The starting design was a nanobody of 120 residues, set against a DUF2288 domain-containing protein from Gammaproteobacteria.

The target sequence: MDEDNLPLETRLNTETGRITWGELERHFARGVVVRVQPELDLVEVAAAFVRDDEPAVMAWMTARQVWRASAEDARDWHDRDPALWAVVAAPWVLVQEPASAPSA

The starting nanobody: QVQLQESGGGLVQAGGSLRLSCAASGSISSFFYMDWDRQAPGKQRELVATIFSDGSTYYADSVKGRFTISRDNAKNTVYLQMNSLKPEDTAVYYCNADPFRLSRPSEDYWGQGTQVTVSS

Here is the predicted structure of the unmutated complex.
Amino acid sequence: MDEDNLPLETRLNTETGRITWGELERHFARGVVVRVQPELDLVEVAAAFVRDDEPAVMAWMTARQVWRASAEDARDWHDRDPALWAVVAAPWVLVQEPASAPSA
Amino acid sequence: QVQLQESGGGLVQAGGSLRLSCAASGSISSFFYMDWDRQAPGKQRELVATIFSDGSTYYADSVKGRFTISRDNAKNTVYLQMNSLKPEDTAVYYCNADPFRLSRPSEDYWGQGTQVTVSS
């Protein structure tokens, strides 16, 4: 497959990165942070956002696996400063705390 | 612009029931979900219950089996039926409505809150 036309999921995977609460805070203040539970594939969720796949997102939200980050989430991140992964599905910043972190 | 107005709060003895209403000035079917949150004195605001546009619901563990969220699209109103109330349920209850659009920024809307006080 030519590199000129990367599939969406591949592109999102290469754009996924670590973020600290200090970097995330400005996006939270704008209301654009979405929390994703560790059992989901962050790239798959981001792809659903990019594709405007409302049924998939609604199903995840109903199961409480995806939600717009709350003040409680922000306080938790501020107090613990955990390792977080993030990917942008503009305008949203999707954020996931891994269930089991490898050694830092 | 949508306005939300809560009503139905008040003073009730433990074990009693209340029904909260959240009336919207526009169609509630345009929101991806609507929530009830609560905030007790000295505590953080917490999610109580959610109803999604397809009718699916979510409840916080602390209220499961006691509270029921519902809606009436014709009246543009969301309800919270609260049974078996406990003093721990004492809080200001807020209604929130969120269009939550995946492809563009959206703002959610909040009511001003209604006080629920549960006496022992």

Numbering runs sequentially along each chain, without an antibody scheme. Every structure and binding outcome here was computed, and none was measured.

The nanobody sat with CDR1 and CDR2 against a helical stretch of the target carrying M58, M61 and T62. Its CDR3 laid F100 and L102 on a largely hydrophobic patch around target F49 and W92, while D98 formed a salt bridge with target R68. A script chose the edits, always applying them to the running best.

Round one tried S53->V and Y58->Q in CDR2. S53 had only grazed target M58, while Y58 had rested against target R64. Predicted binding was impaired, and the variant could not be placed reliably. Glutamine may have been a poor substitute for a ring that can lie along an arginine, though the valine could also have been responsible.

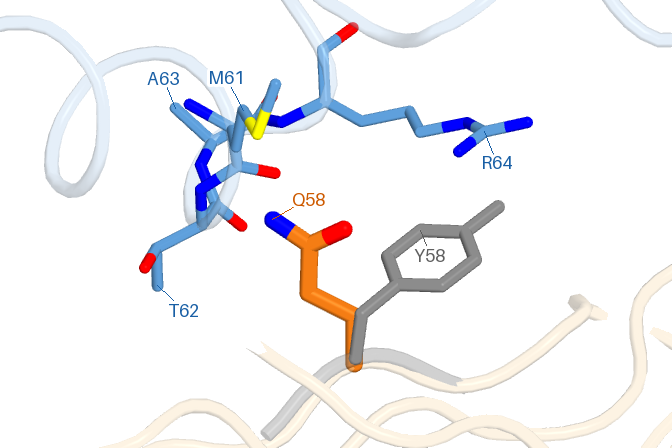
Y58->Q overlaid on the earlier pose near target T62 and R64, with the old side chain gray, the new one orange and target residues blue. Here and below, any dashes link polar atoms that lie close in one sampled model; some don't hold up in repeat predictions, and the text doesn't count them.

Round two paired S56->Q, in CDR2, with S103->Y, in CDR3. S56 had sat against target T62, and S103 had brushed target D52, A90 and P91. The prediction was a setback, with no dependable binding position. Both edits enlarged a small side chain, so crowding was a plausible cause.

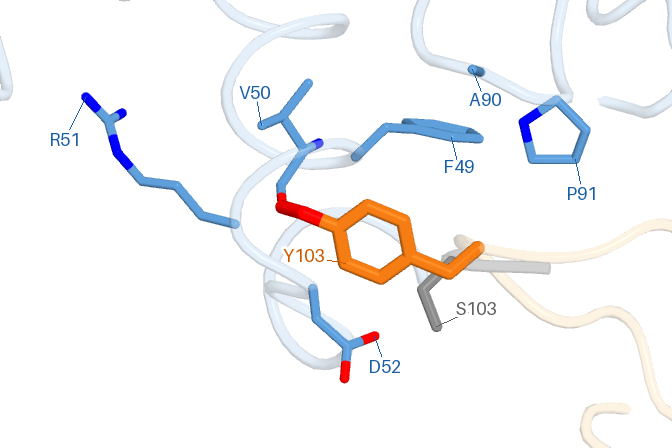
S103->Y among target F49, D52, A90 and P91.

Round three brought F32->I and P105->M. In CDR1, F32 had covered target E54, V57, M58 and M61; in CDR3, P105 had leaned on target P91. This variant's modelled hold was weaker, and its placement uncertain. Isoleucine kept the hydrophobic character but lost the flat ring, and removing proline may have loosened CDR3.

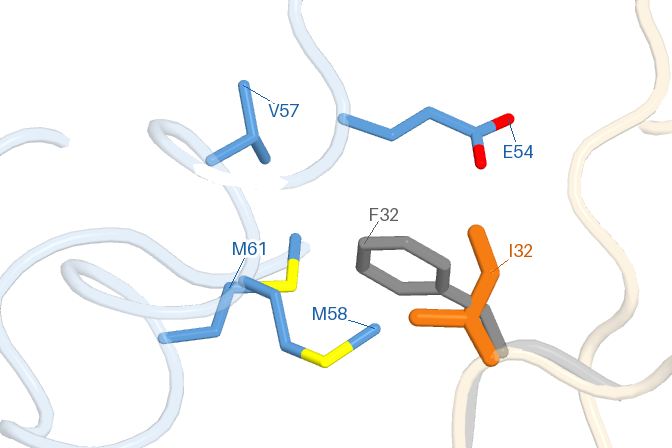
F32->I overlaid on the earlier pose, facing target E54, V57, M58 and M61.

Round four combined L102->R with P105->M, again changing the neighbor of target P91. L102 had nestled among target F49, D52, D53, E54 and V57, its backbone hydrogen-bonded to target W92. The nanobody was predicted to bind more weakly and found no convincing position. Despite the acidic rim, a charged side chain probably suited the hydrophobic floor poorly, although the methionine clouded that reading.

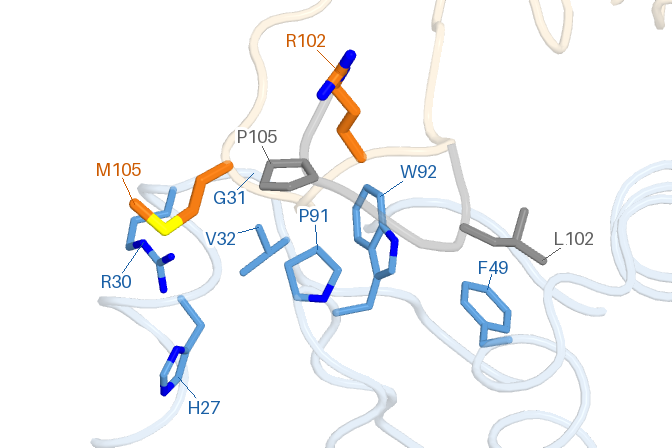
L102->R and P105->M overlaid on the earlier pose, near target F49, P91 and W92.

Round five tried F32->Y and D54->N. F32 had lain along the target helix from E54 to M61, and the binder's D54 had touched target M58. Computed binding was impaired, leaving the geometry unresolved. Tyrosine's hydroxyl may have been awkward among hydrophobic neighbors, but this round could not separate the edits.

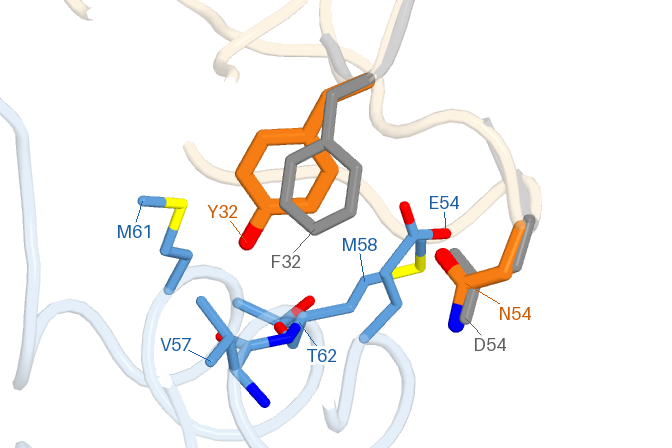
F32->Y and D54->N overlaid on the earlier pose, beside target V57, M58 and M61.

Round six made D54->M and D98->I. The first aspartate had met target M58, and the second had paired with target R68. This was a predicted setback, without a trustworthy complex. Isoleucine cannot form a salt bridge, and any hydrophobic gain from methionine presumably fell short of that loss.

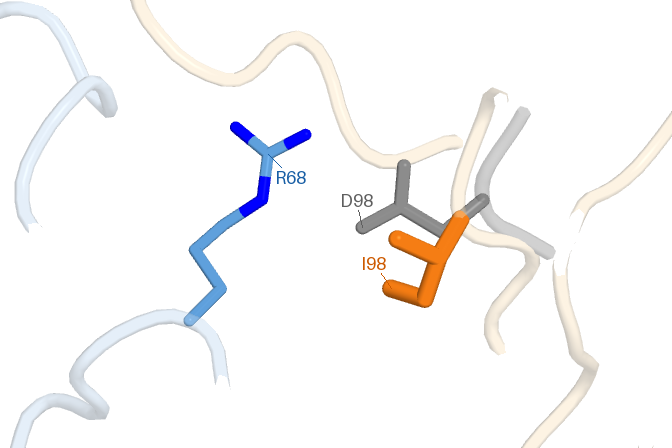
D98->I overlaid on the earlier pose, opposite target R68.

Round seven changed F100->L and R101->Q in CDR3. F100 had fitted among target V34, F49, M61, R68 and W92, while R101 had hydrogen-bonded to W92 through its backbone. The expected hold was weaker, and no clear arrangement emerged. Glutamine could in principle keep a backbone bond, so suspicion fell more on leucine underfilling the ring's space.

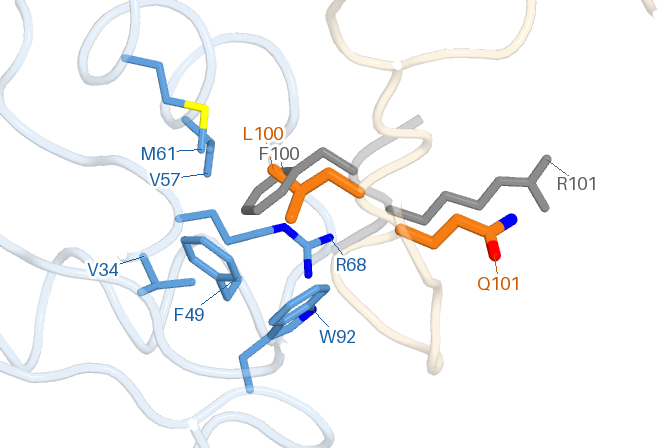
F100->L and R101->Q with target V34, F49, M61, R68 and W92.

Round eight tried S103->T and R104->K, also in CDR3. S103 had skimmed target D52, A90 and P91, and R104 had just reached target P91 and W92. The nanobody was predicted to bind far more strongly, and this became the running best. T103 now settled against target D52, K104 stayed as peripheral as the arginine, and P105 lost its contact with target P91. Threonine's extra methyl may have improved the fit or steadied the loop, but neither edit was tested alone.

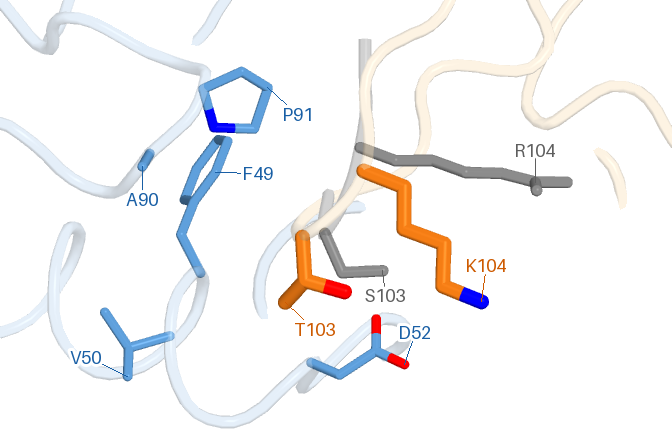
S103->T and R104->K near target D52, A90 and P91.

Round nine, carrying T103 and K104, added F52->L and R101->E. In CDR2, F52 had spanned target M58, M61 and T62; R101 had supplied a backbone bond to target W92. Predicted binding was severely impaired, with no reliable placement. Methionines pack well against aromatic rings, so leucine may have offered too little, and glutamate brought negative charge toward an acidic part of the target.

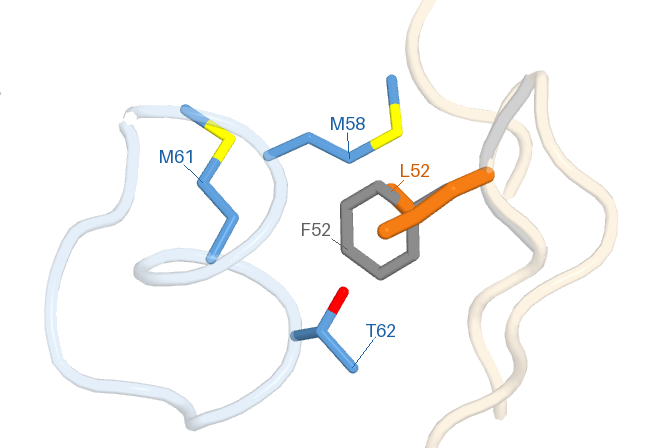
F52->L overlaid on the earlier pose, facing target M58, M61 and T62.

Round ten tried F52->G and L102->P. F52 had covered the target's M58 and M61, and L102 had lain by target F49 and V57 with its backbone bound to W92. The calculation showed a large setback and no settled complex. Glycine removed a side chain entirely, while proline, which lacks a backbone NH, probably disturbed the loop's fit against target W92.

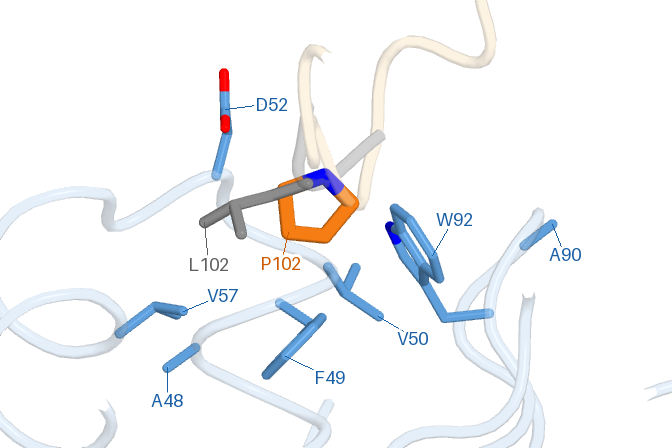
L102->P among target F49, D52, V57 and W92.

Round eleven introduced R101->Y and L102->F. Both original residues had made backbone bonds to target W92, and the leucine had occupied the patch at target F49 and V57. The modelled hold was much weaker, and the orientation doubtful. Adjacent rings may have been too bulky here, suggesting that shape mattered as well as hydrophobicity.

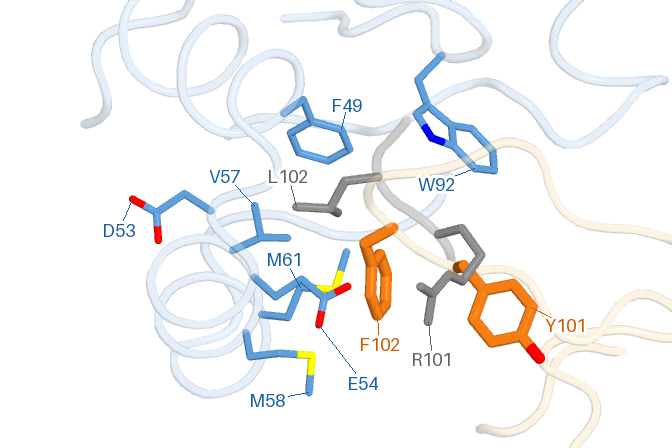
R101->Y and L102->F near target F49, E54, V57 and W92.

Round twelve combined F32->P with T103->S. F32 had lain on the target's methionine-bearing helix, and T103 against target D52. The nanobody was expected to bind far more weakly, and could not be positioned with confidence. Proline removed the ring and may have bent CDR1, while serine undid part of round eight; either could have been costly.

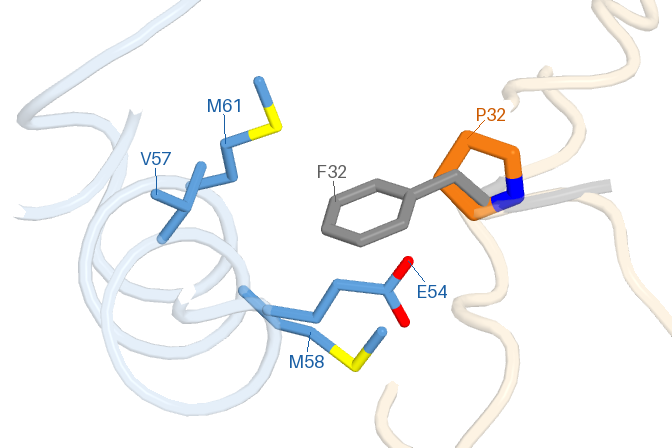
F32->P overlaid on the earlier pose, beside target E54, V57, M58 and M61.

Round thirteen made T57->S, in CDR2, and R101->K. T57 had scarcely reached target T62, and R101 had held target W92 through its backbone. Predicted binding was improved, giving a new running best. S57 still only grazed target T62, and K101 kept both the backbone bond and the positive charge. Those contacts did not explain the gain.

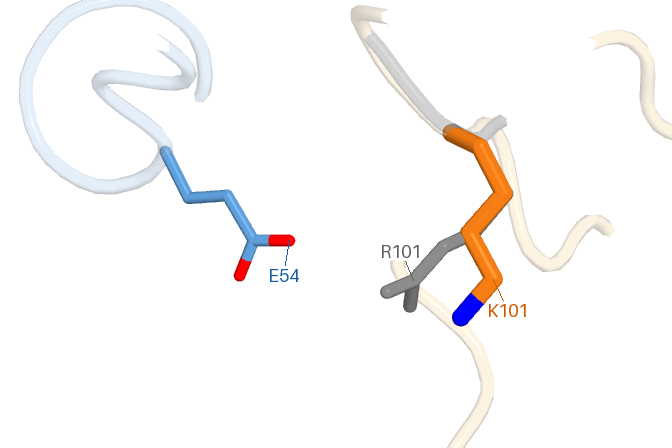
R101->K beside target E54.

Round fourteen, now with S57 and K101, tried S56->T and L102->D. S56 had by then formed a hydrogen bond to target T62, and L102 still filled its place by target F49 and V57. The result was a major predicted setback, with no credible docked position. Aspartate removed hydrophobic surface and probably met repulsion from target D52, D53 and E54, which left the milder threonine edit hard to judge.

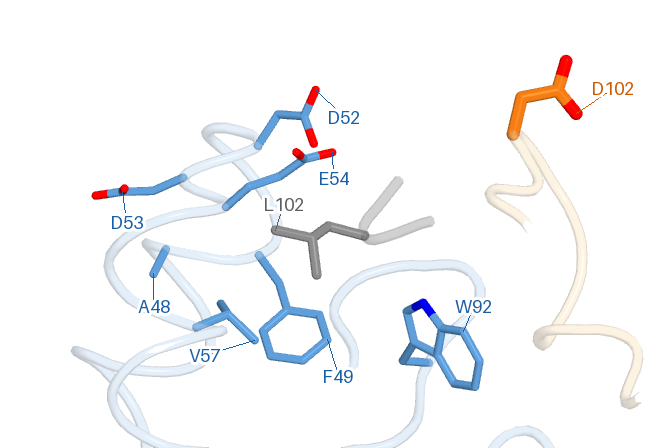
L102->D overlaid on the earlier pose, among target F49, D52, D53, E54 and V57.

Round fifteen paired Y33->S, in CDR1, with F100->Y. Y33 had pressed on target M61, as had F100 from its seat among target V34, F49, R68 and W92. The computed hold was far weaker, and the placement unreliable. Serine likely left target M61 less covered, and the added hydroxyl at position 100 may have lacked room or a partner.

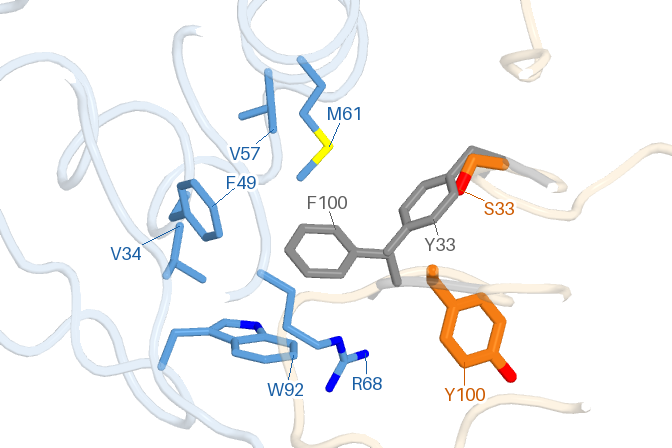
Y33->S and F100->Y overlaid on the earlier pose, around target V34, F49, M61 and W92.

Round sixteen tried D54->N and K101->R. The binder's D54 had rested on target M58, and K101 had kept the backbone bond to target W92. The nanobody was predicted to bind more strongly, and this became the running best. N54 and R101 retained those contacts, while F32 lost touch with target V57. Since arginine merely returned, a neutral amide beside methionine was the tempting explanation, though it was never isolated. The same D54->N had been in round five's setback, which shifted suspicion there toward F32->Y.

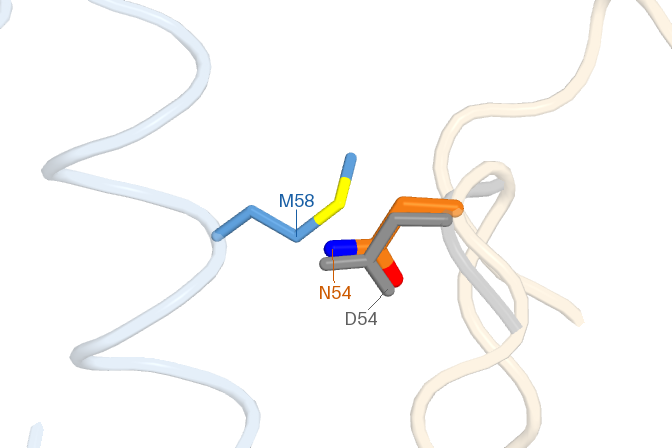
D54->N next to target M58.

Round seventeen, carrying N54 and the restored R101, made S57->E and D98->P. S57 had lightly touched target T62, and D98 had formed the salt bridge with target R68. Modelled binding was badly impaired, with no well-defined complex. As in round six, the charge pair was removed, and proline may also have distorted the base of CDR3.

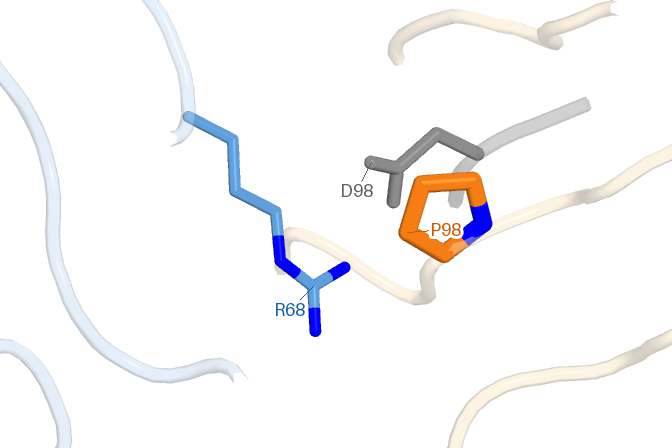
D98->P opposite target R68.

Round eighteen combined L102->P and T103->S. L102 had sat by target F49 and V57 and bonded to target W92, while T103 had met target D52. The prediction was a large setback, without a dependable position. Each edit had already appeared in a losing pair, and together they probably undermined both the packing and the backbone shape of this part of CDR3.

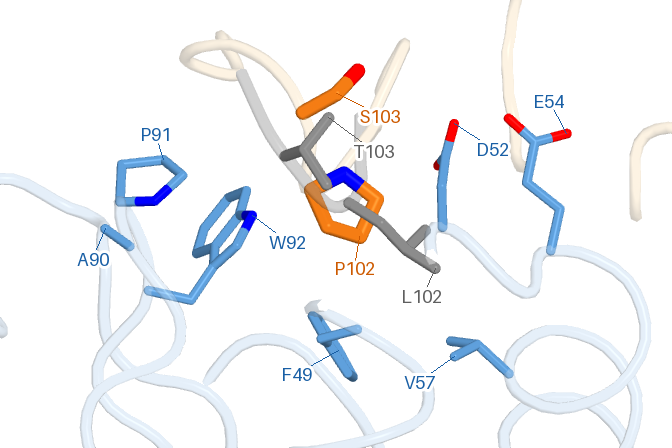
L102->P and T103->S overlaid on the earlier pose, near target F49, D52, V57 and W92.

The best design overall came from round sixteen and carried D54->N, T57->S, S103->T and R104->K. It was predicted to bind far better than the start, with a confidently modelled interface. In that model P105 again met target P91, the backbone of S106 hydrogen-bonded to target R68, and framework residues Q44 and L47 touched target E72 and R75, and R64, respectively.

Its sequence: QVQLQESGGGLVQAGGSLRLSCAASGSISSFFYMDWDRQAPGKQRELVATIFSNGSSYYADSVKGRFTISRDNAKNTVYLQMNSLKPEDTAVYYCNADPFRLTKPSEDYWGQGTQVTVSS

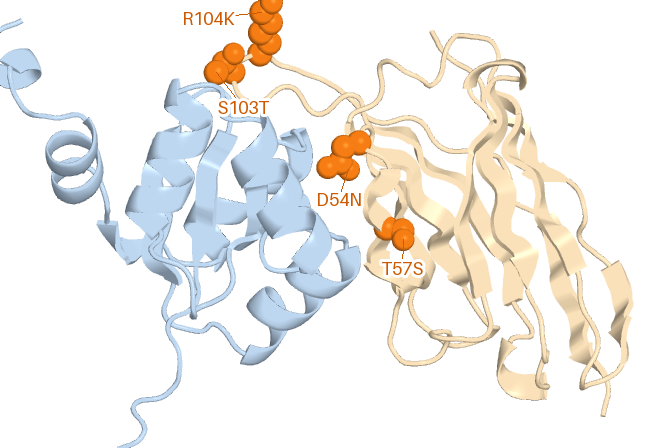
The whole final complex, with the target pale blue, the binder pale orange and side chains that differ from the start as orange spheres.

So what did this target want from a binder? Edits always came in pairs, so the lessons for single positions remain inferences. The predictions favored aromatic rings at F32, Y33 and F52 over the target's M58 and M61 helix, phenylalanine at 100 among target V34, F49 and W92, and leucine at 102 against target F49 and V57. They favored aspartate at 98 opposite target R68, and a CDR3 backbone able to bond to target W92, with arginine or lysine at 101.

Around that core, the predicted gains came with conservative edits: threonine at 103 beside target D52 together with lysine at 104, asparagine at 54 beside target M58, and serine at 57. The predictions disfavored variants that shrank the aromatic side chains, added a hydroxyl to F32 or F100, put charge or a ring at 102, removed the salt bridge, or introduced proline into the contacting loops.